Engineer: How does a nanobody grip a surface that mixes acidic and basic side chains with exposed backbone and nonpolar patches? The target is the bacterial XisI protein.

Target sequence: MDTLDNYRRIIKDVLVPYTQIPYSYAAIECKTVFDSENDSYLLVTLGWDGAKRIHGCLVHIDIIDGKIWVQRDDTEDGVTYELEAAGIPKDKIVLAFHPQNVRQHTGYAVA

Starting nanobody: QLQLVESGGGLVQAGGSLRLSCTASGRMRDAGWFRQGPGKEREFVALISKNARDIYYADSVKGRFTISRDNAKNTLYLQMNSLKSEDTAVYYCAAKPDDLSEYSDEFYWGKGTRVTVSS

This is the structural model for those sequences.
Amino acid sequence: MDTLDNYRRIIKDVLVPYTQIPYSYAAIECKTVFDSENDSYLLVTLGWDGAKRIHGCLVHIDIIDGKIWVQRDDTEDGVTYELEAAGIPKDKIVLAFHPQNVRQHTGYAVA
Amino acid sequence: QLQLVESGGGLVQAGGSLRLSCTASGRMRDAGWFRQGPGKEREFVALISKNARDIYYADSVKGRFTISRDNAKNTLYLQMNSLKSEDTAVYYCAAKPDDLSEYSDEFYWGKGTRVTVSS
């Protein structure tokens, strides 16, 4: 199995279960938007919390130059931990939601 | 708009301790502390994730400073021990809002609290 194909599989395996979490008191759902041609993988939250429209990106992951760029991670426990636990090395993960002066202190790849 | 208010700054002798607090007007995702000394750029001090599982420190403060949070109170803490004169700075609380309708992923900032470490 190609290393990038393995990363794509891991990303999808980490994200799909989030679509199965029920929201008790609001008409909110979580959907995957997977663009394998451009290696962009999203979880989108949408619905209503009372009169408040909910529509936003919960997670956005790109594969860029063989590395996993976590562009946004608004999950409770963080998807980065799950990616690492599934076997993606820390030096292949970029916490892109942090500015450069924070990334240097995380132990993940800077770019 | 997330509002952040720092407290706990003051004058302390070298080797002493201070505890900074930051109270937010709402829930926070990633939250942390930065500082700006006289004539210097603002520098990273510490960051803590929403569930407190990921915690990062600048090398200059590792082992001396401890970041923590109380999500029920929307409050962030920085325990500063073994203070040195080079820790003299204005300390800023920074946090991202935990609001599903928020599109921006930028830090909101407090006004800062001054810490002066005298020799």

Analyst: All structures and binding changes here come from a model's assessment of each predicted interface, not from measurement. Numbering is sequential along each chain, not an antibody scheme.

Initially, binder Arg29, Lys50 and Asp99 form salt bridges with target Asp74, Glu76 and Lys52, respectively. Binder Tyr103 lies against a target strand at His55 and Gly56, while binder Phe34, Phe44 and Tyr56 cover a helical patch.

Engineer: Should Arg29Gln + Leu47Phe go into affinity maturation?

Analyst: No, it is predicted to undermine binding. Glutamine cannot keep the salt bridge to target Asp74, and phenylalanine adds bulk where leucine meets target His98. The variant has no reliable pose, so either could be responsible.

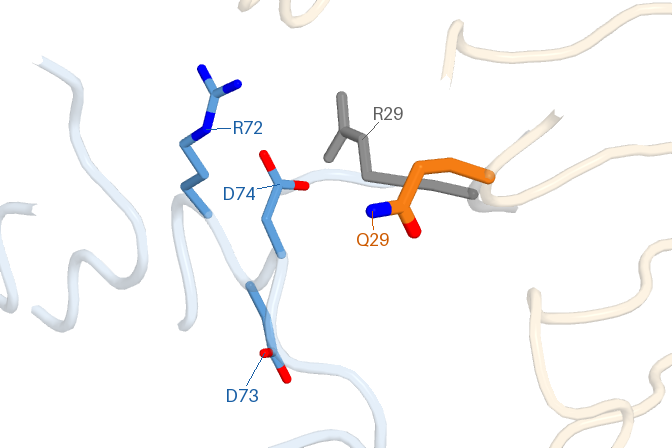
Arg29Gln near target Arg72 and Asp74, with the old side chain gray, the new one orange and target residues blue. These views use one predicted model apiece and draw its polar contacts as dashes; the text counts only contacts that most of the models share.

Engineer: Tell me whether Leu47Ser + Tyr103Ile improves affinity.

Analyst: No, predicted affinity drops sharply, and the binder's placement becomes uncertain. Binder Tyr103 rests on target His55 and Gly56 and hydrogen-bonds to the His55 backbone. Isoleucine has neither a ring nor a side-chain donor, and serine offers target His98 less surface than leucine. Both losses may matter.

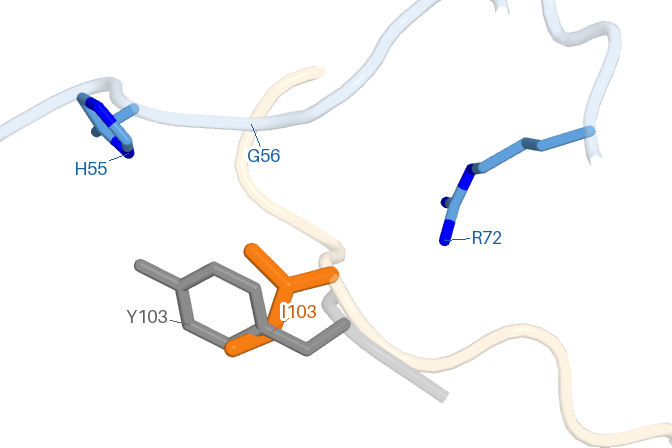
Tyr103Ile beside target His55, Gly56 and Arg72.

Engineer: Does Asn51His + Glu102Gln compromise binding relative to the working design?

Analyst: No, it roughly matches it in the prediction. Binder residue 51 trades a hydrogen bond to target Asp77 for packing on Glu76 and a bond to its backbone, while binder Lys50 loses its salt bridge. Binder residue 102 gives up only a glancing contact with target Arg72. Gains and losses may cancel, and the starting sequence stays.

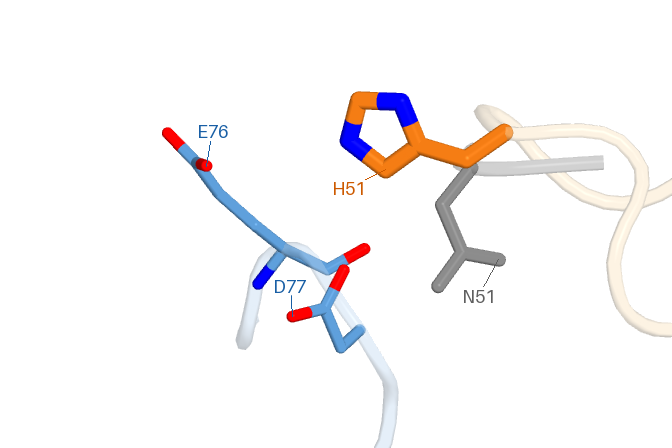
Asn51His beside target Glu76 and Asp77.

Engineer: Is Asp98Asn + Leu100Trp worth taking forward?

Analyst: It is optional, as computed binding is about the same. Asparagine removes a negative charge near target Asp74, and tryptophan extends leucine's contact with target Ile54 to Tyr25, Ile28 and Thr45. However, binder Ser101 loses its hydrogen bond to target Lys52. The extra packing brings no evident net gain, and neither mutation is kept.

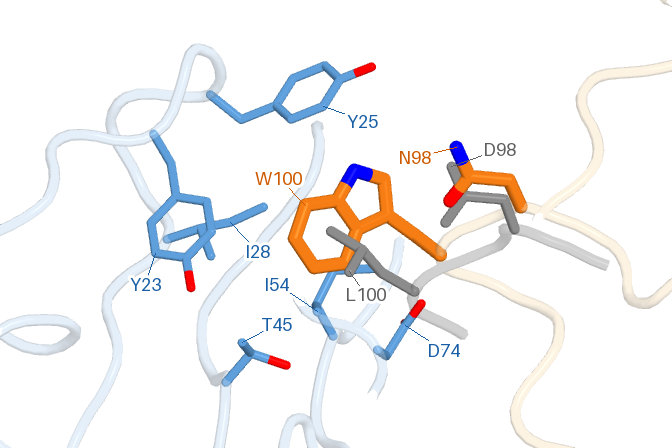
Leu100Trp and Asp98Asn with target Tyr25, Ile28, Thr45, Ile54 and Asp74.

Engineer: Does affinity improve with Asp30Arg + Lys50Arg + Tyr56Gly + Ser101Gly?

Analyst: No, it is expected to fall steeply. The glycines remove a ring that sits on target Thr106 and a hydroxyl at the target Lys52 contact, and they may loosen the backbone. The arginines reverse a charge near target Phe97 and enlarge the partner of target Glu76. Without a dependable pose, these effects cannot be separated.

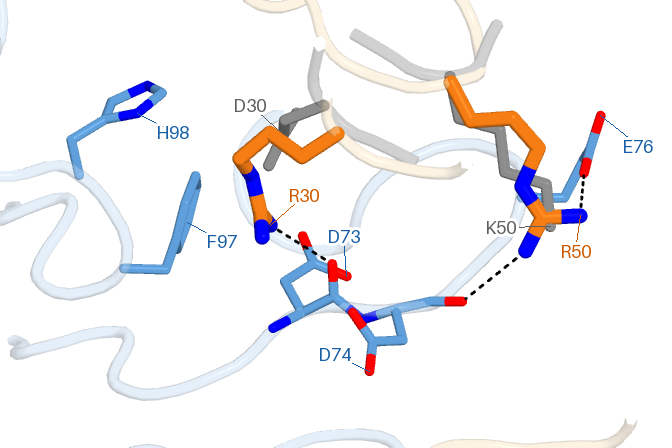
Asp30Arg and Lys50Arg with target Asp74, Glu76, Phe97 and His98.

Engineer: Does Arg29Tyr + Asp99Tyr weaken binding?

Analyst: Yes, severely, according to the prediction. Both original residues form salt bridges, Arg29 to target Asp74 and Asp99 to target Lys52. Neutral tyrosines can replace neither charge pair, which is a plausible cause, though their own contacts are unresolved.

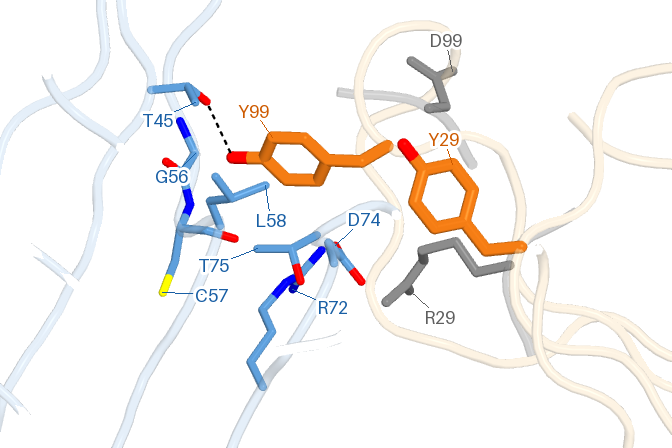
Asp99Tyr and Arg29Tyr with target residues including Gly56, Cys57, Arg72 and Asp74.

Engineer: Should Asp30Tyr + Tyr56Leu + Asp99Asn + Phe107Trp be adopted?

Analyst: No, modelled binding is weaker. The set removes the charge facing target Lys52, reshapes the side chains on target Thr106 and Pro99, and adds a ring where aspartate grazes target Phe97 and His98. No trustworthy arrangement emerges, so no single mutation takes the blame.

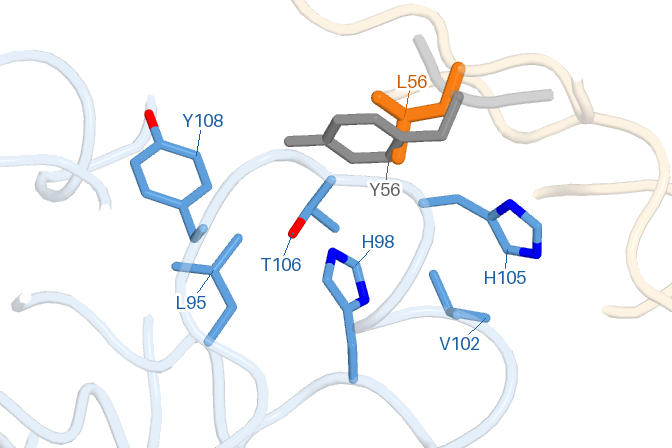
Tyr56Leu near target Val102, His105 and Thr106.

Engineer: Tell me whether Glu102Asp + Asp105Asn raises affinity.

Analyst: Yes, predicted affinity improves, and this becomes the working design. Both original residues only brush target Arg72. Now Asp102 makes a backbone hydrogen bond with it, and Asn105 packs against it. Binder Asp98 also no longer sits close to target Asp74. A closer fit with less repulsion may explain the pair's gain.

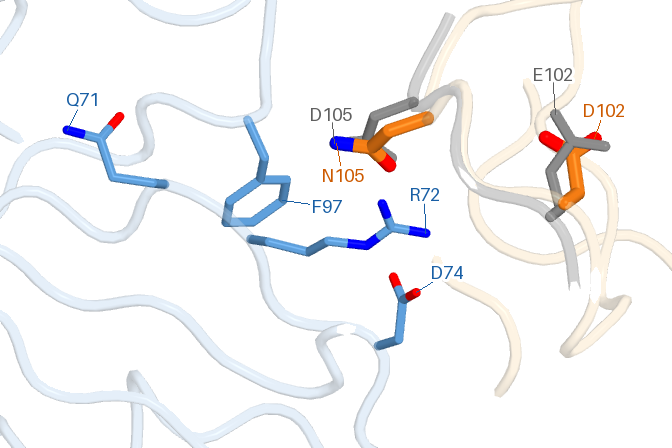
Asp105Asn and Glu102Asp with target Gln71, Arg72, Asp74 and Phe97.

Engineer: Does Lys96Arg + Leu100Pro + Ser101Asn + Tyr103Trp compromise that design?

Analyst: No, it is a predicted improvement, and all four carry forward. Arg96 replaces lysine's bond to the target Phe97 backbone with packing there and a salt bridge to Asp74. Asn101 exchanges serine's bond to target Lys52 for bonds to the Arg53 and His55 backbone. Trp103 keeps the bond to target His55 and spreads onto Cys57.

Pro100 gives up packing on target Ile54, and binder Lys50 and Asn51 lose their links to target Glu76 and Asp77. Better engagement of the strand plausibly outweighs those losses.

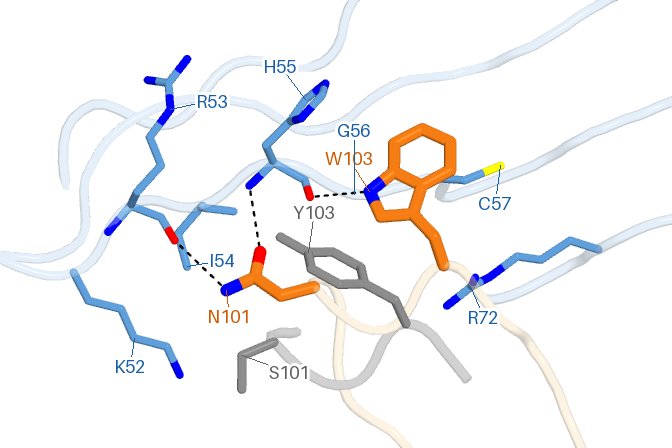
Tyr103Trp and Ser101Asn with target Lys52 through Cys57 and Arg72.

Engineer: Does Arg29Tyr + Tyr56Phe + Trp103Glu + Phe107Leu belong in affinity maturation?

Analyst: No, it is expected to damage binding badly. Glu103 loses tryptophan's hold on target His55 through Cys57, and neighbouring binder Asn101 and Asp102 lose their hydrogen bonds. Tyr29 still touches target Asp74 but forms no salt bridge, Phe56 keeps target Thr106 but not His105, and Leu107 lets go of target Pro99. Several anchors seem to weaken together.

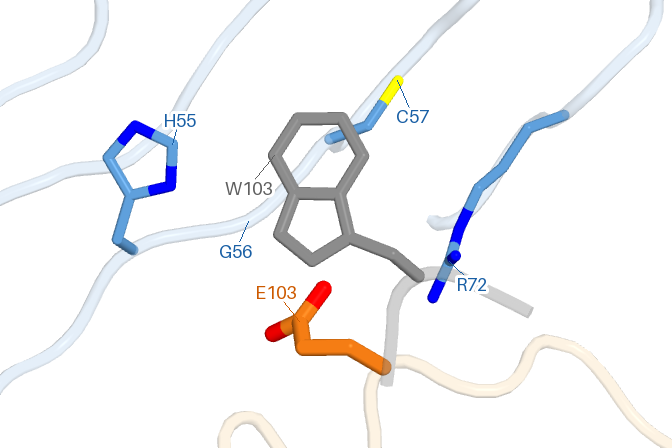
Trp103Glu beside target His55, Gly56, Cys57 and Arg72.

Engineer: Is affinity higher with Asp54Trp + Asp102Gln?

Analyst: No, computed affinity is far lower, with no settled pose. In the working design, Asp54 hydrogen-bonds to target Tyr81 and Asp102 has its backbone bond with target Arg72. Glutamine at 102 appears tolerated in an earlier design, which casts suspicion on the bulky tryptophan, but the surrounding sequence differs.

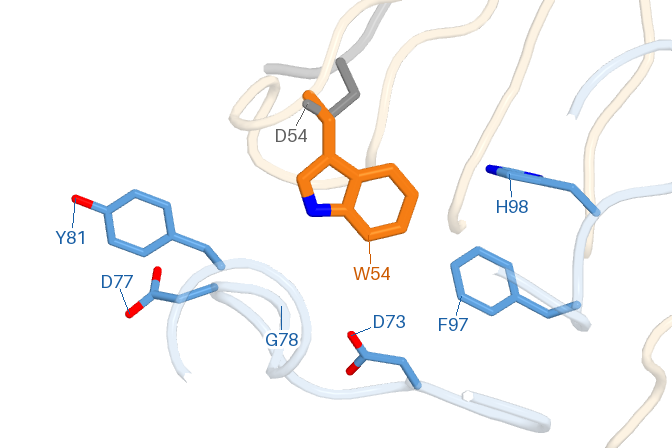
Asp54Trp near target Asp77, Gly78 and Tyr81.

Engineer: Does Arg96Lys + Asp102Tyr cost any binding?

Analyst: Yes, predicted binding declines. Lys96 returns to the target Phe97 backbone and forgoes the Asp74 salt bridge. Tyr102 preserves the backbone bond with target Arg72, but binder Asn105 shifts from that residue to Phe97. Either loss could matter, even though binder Lys50 regains its bridge to target Glu76.

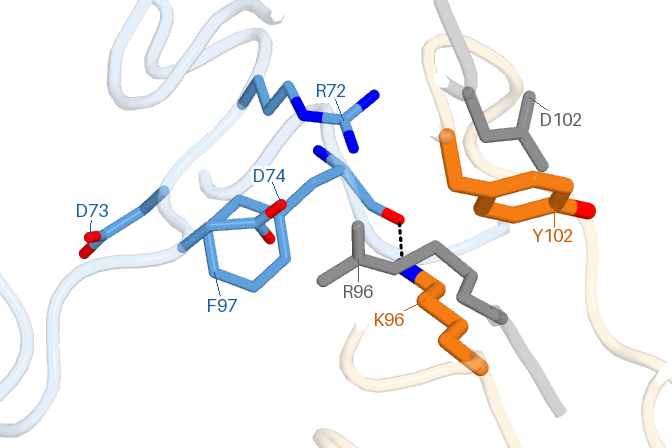
Arg96Lys and Asp102Tyr with target Arg72, Asp74 and Phe97.

Engineer: Should Leu47Val + Asp54Glu + Tyr56Asp + Phe107Pro go forward?

Analyst: No, modelled binding is much weaker. The original residues meet target His98, Tyr81, the His105 and Thr106 pair, and Pro99, respectively. Aspartate puts a charge where a ring packs, and proline may distort the backbone. These are inferences, since the variant cannot be placed with confidence.

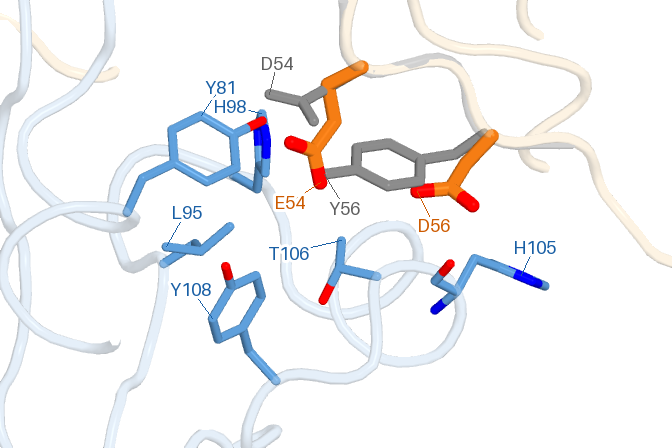
Tyr56Asp and Asp54Glu, laid onto the earlier design's pose, with target Tyr81, His105 and Thr106.

Engineer: Tell me whether Arg29Lys + Tyr56Leu strengthens binding.

Analyst: Yes, predicted affinity rises, and both join the working design. Lys29 keeps the salt bridge and packing with target Asp74, though it loses the bond to that residue's backbone and lies near the positive target Arg72. Leu56 holds target Thr106 but not His105. These contacts do not explain the gain.

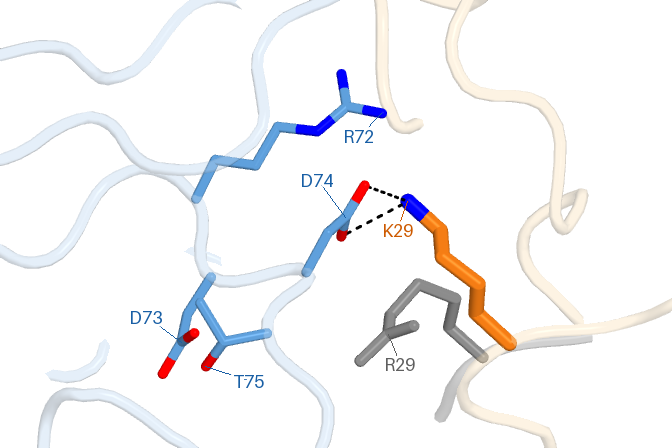
Arg29Lys beside target Arg72 through Thr75.

Engineer: Does Asn101Ser + Asp102Tyr compromise the working design?

Analyst: Yes, the predicted loss is large. Serine only skims the strand where asparagine bonds to the backbone of target Arg53 and His55, while Tyr102 retains the backbone bond with target Arg72. A restored salt bridge from binder Asp99 to target Lys52 does not compensate. Serine's shorter reach is a likely cause, but tyrosine also features in an earlier weaker design.

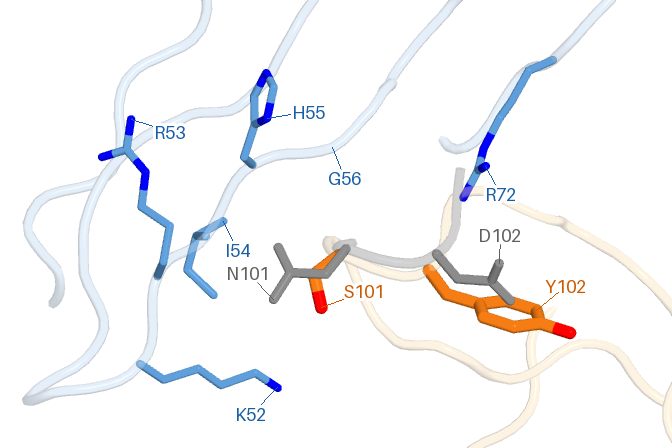
Asn101Ser and Asp102Tyr with target Lys52, Arg53, His55 and Arg72.

Engineer: Should Lys29His + Arg96Asn + Asn101Ile + Asn105Glu be included?

Analyst: No, binding is expected to suffer greatly, and the pose is uncertain. Histidine is mostly neutral, so it is probably a poor partner for target Asp74. Asn96 may not reach the target Phe97 backbone, which Arg96 bonds to in the working design. Isoleucine's side chain cannot hydrogen-bond to the strand, and glutamate returns an acid to the position beside target Arg72.

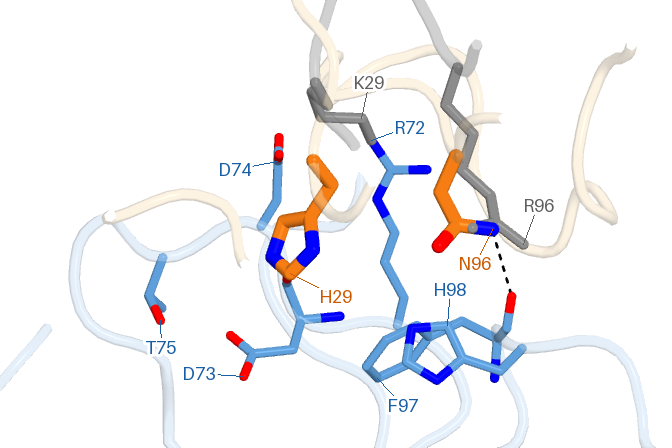
Lys29His and Arg96Asn with target Arg72, Asp74 and Phe97.

Engineer: Which design comes out best overall?

Analyst: The one carrying Arg29Lys + Tyr56Leu + Lys96Arg + Leu100Pro + Ser101Asn + Glu102Asp + Tyr103Trp + Asp105Asn. It is predicted to bind far better than the start, with a confidently modelled interface.

Final sequence: QLQLVESGGGLVQAGGSLRLSCTASGRMKDAGWFRQGPGKEREFVALISKNARDILYADSVKGRFTISRDNAKNTLYLQMNSLKSEDTAVYYCAARPDDPNDWSNEFYWGKGTRVTVSS

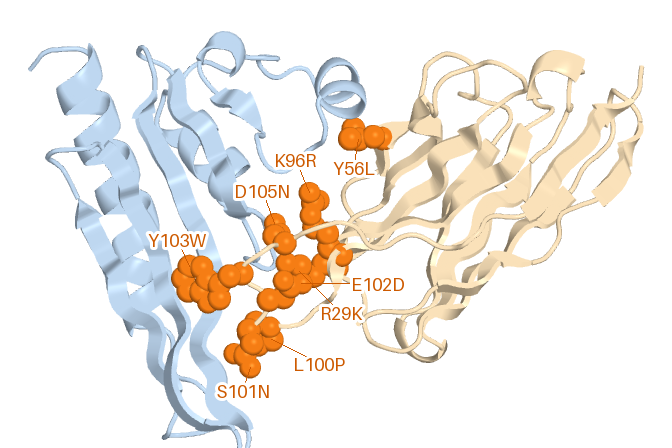
The final complex, with the target pale blue, the binder pale orange and side chains that differ from the start as orange spheres.

Engineer: What does this target want from a binder?

Analyst: The predictions favor a binder loop fitted to the target strand from Arg53 to Cys57, with asparagine at 101 bonding to its backbone and a large aromatic hydrogen-bond donor at 103. Binder Asp102 and neutral Asn105 suit target Arg72. They also favor a positive side chain at 29 for target Asp74 and arginine at 96 beside target Phe97, while binder Arg53 pairs with target Asp77.

Nonpolar packing completes the interface, with binder Phe34 and Phe44 on target Val102, binder Leu56 on Thr106 and binder Phe107 on Pro99.

The predictions argue against neutralizing binder position 29, removing the rings at 103 or 107, replacing Asn101, or putting glycine or aspartate at 56. Extra bulk at 100 shows no clear benefit. Every design changes several residues, so these preferences are best supported as combinations.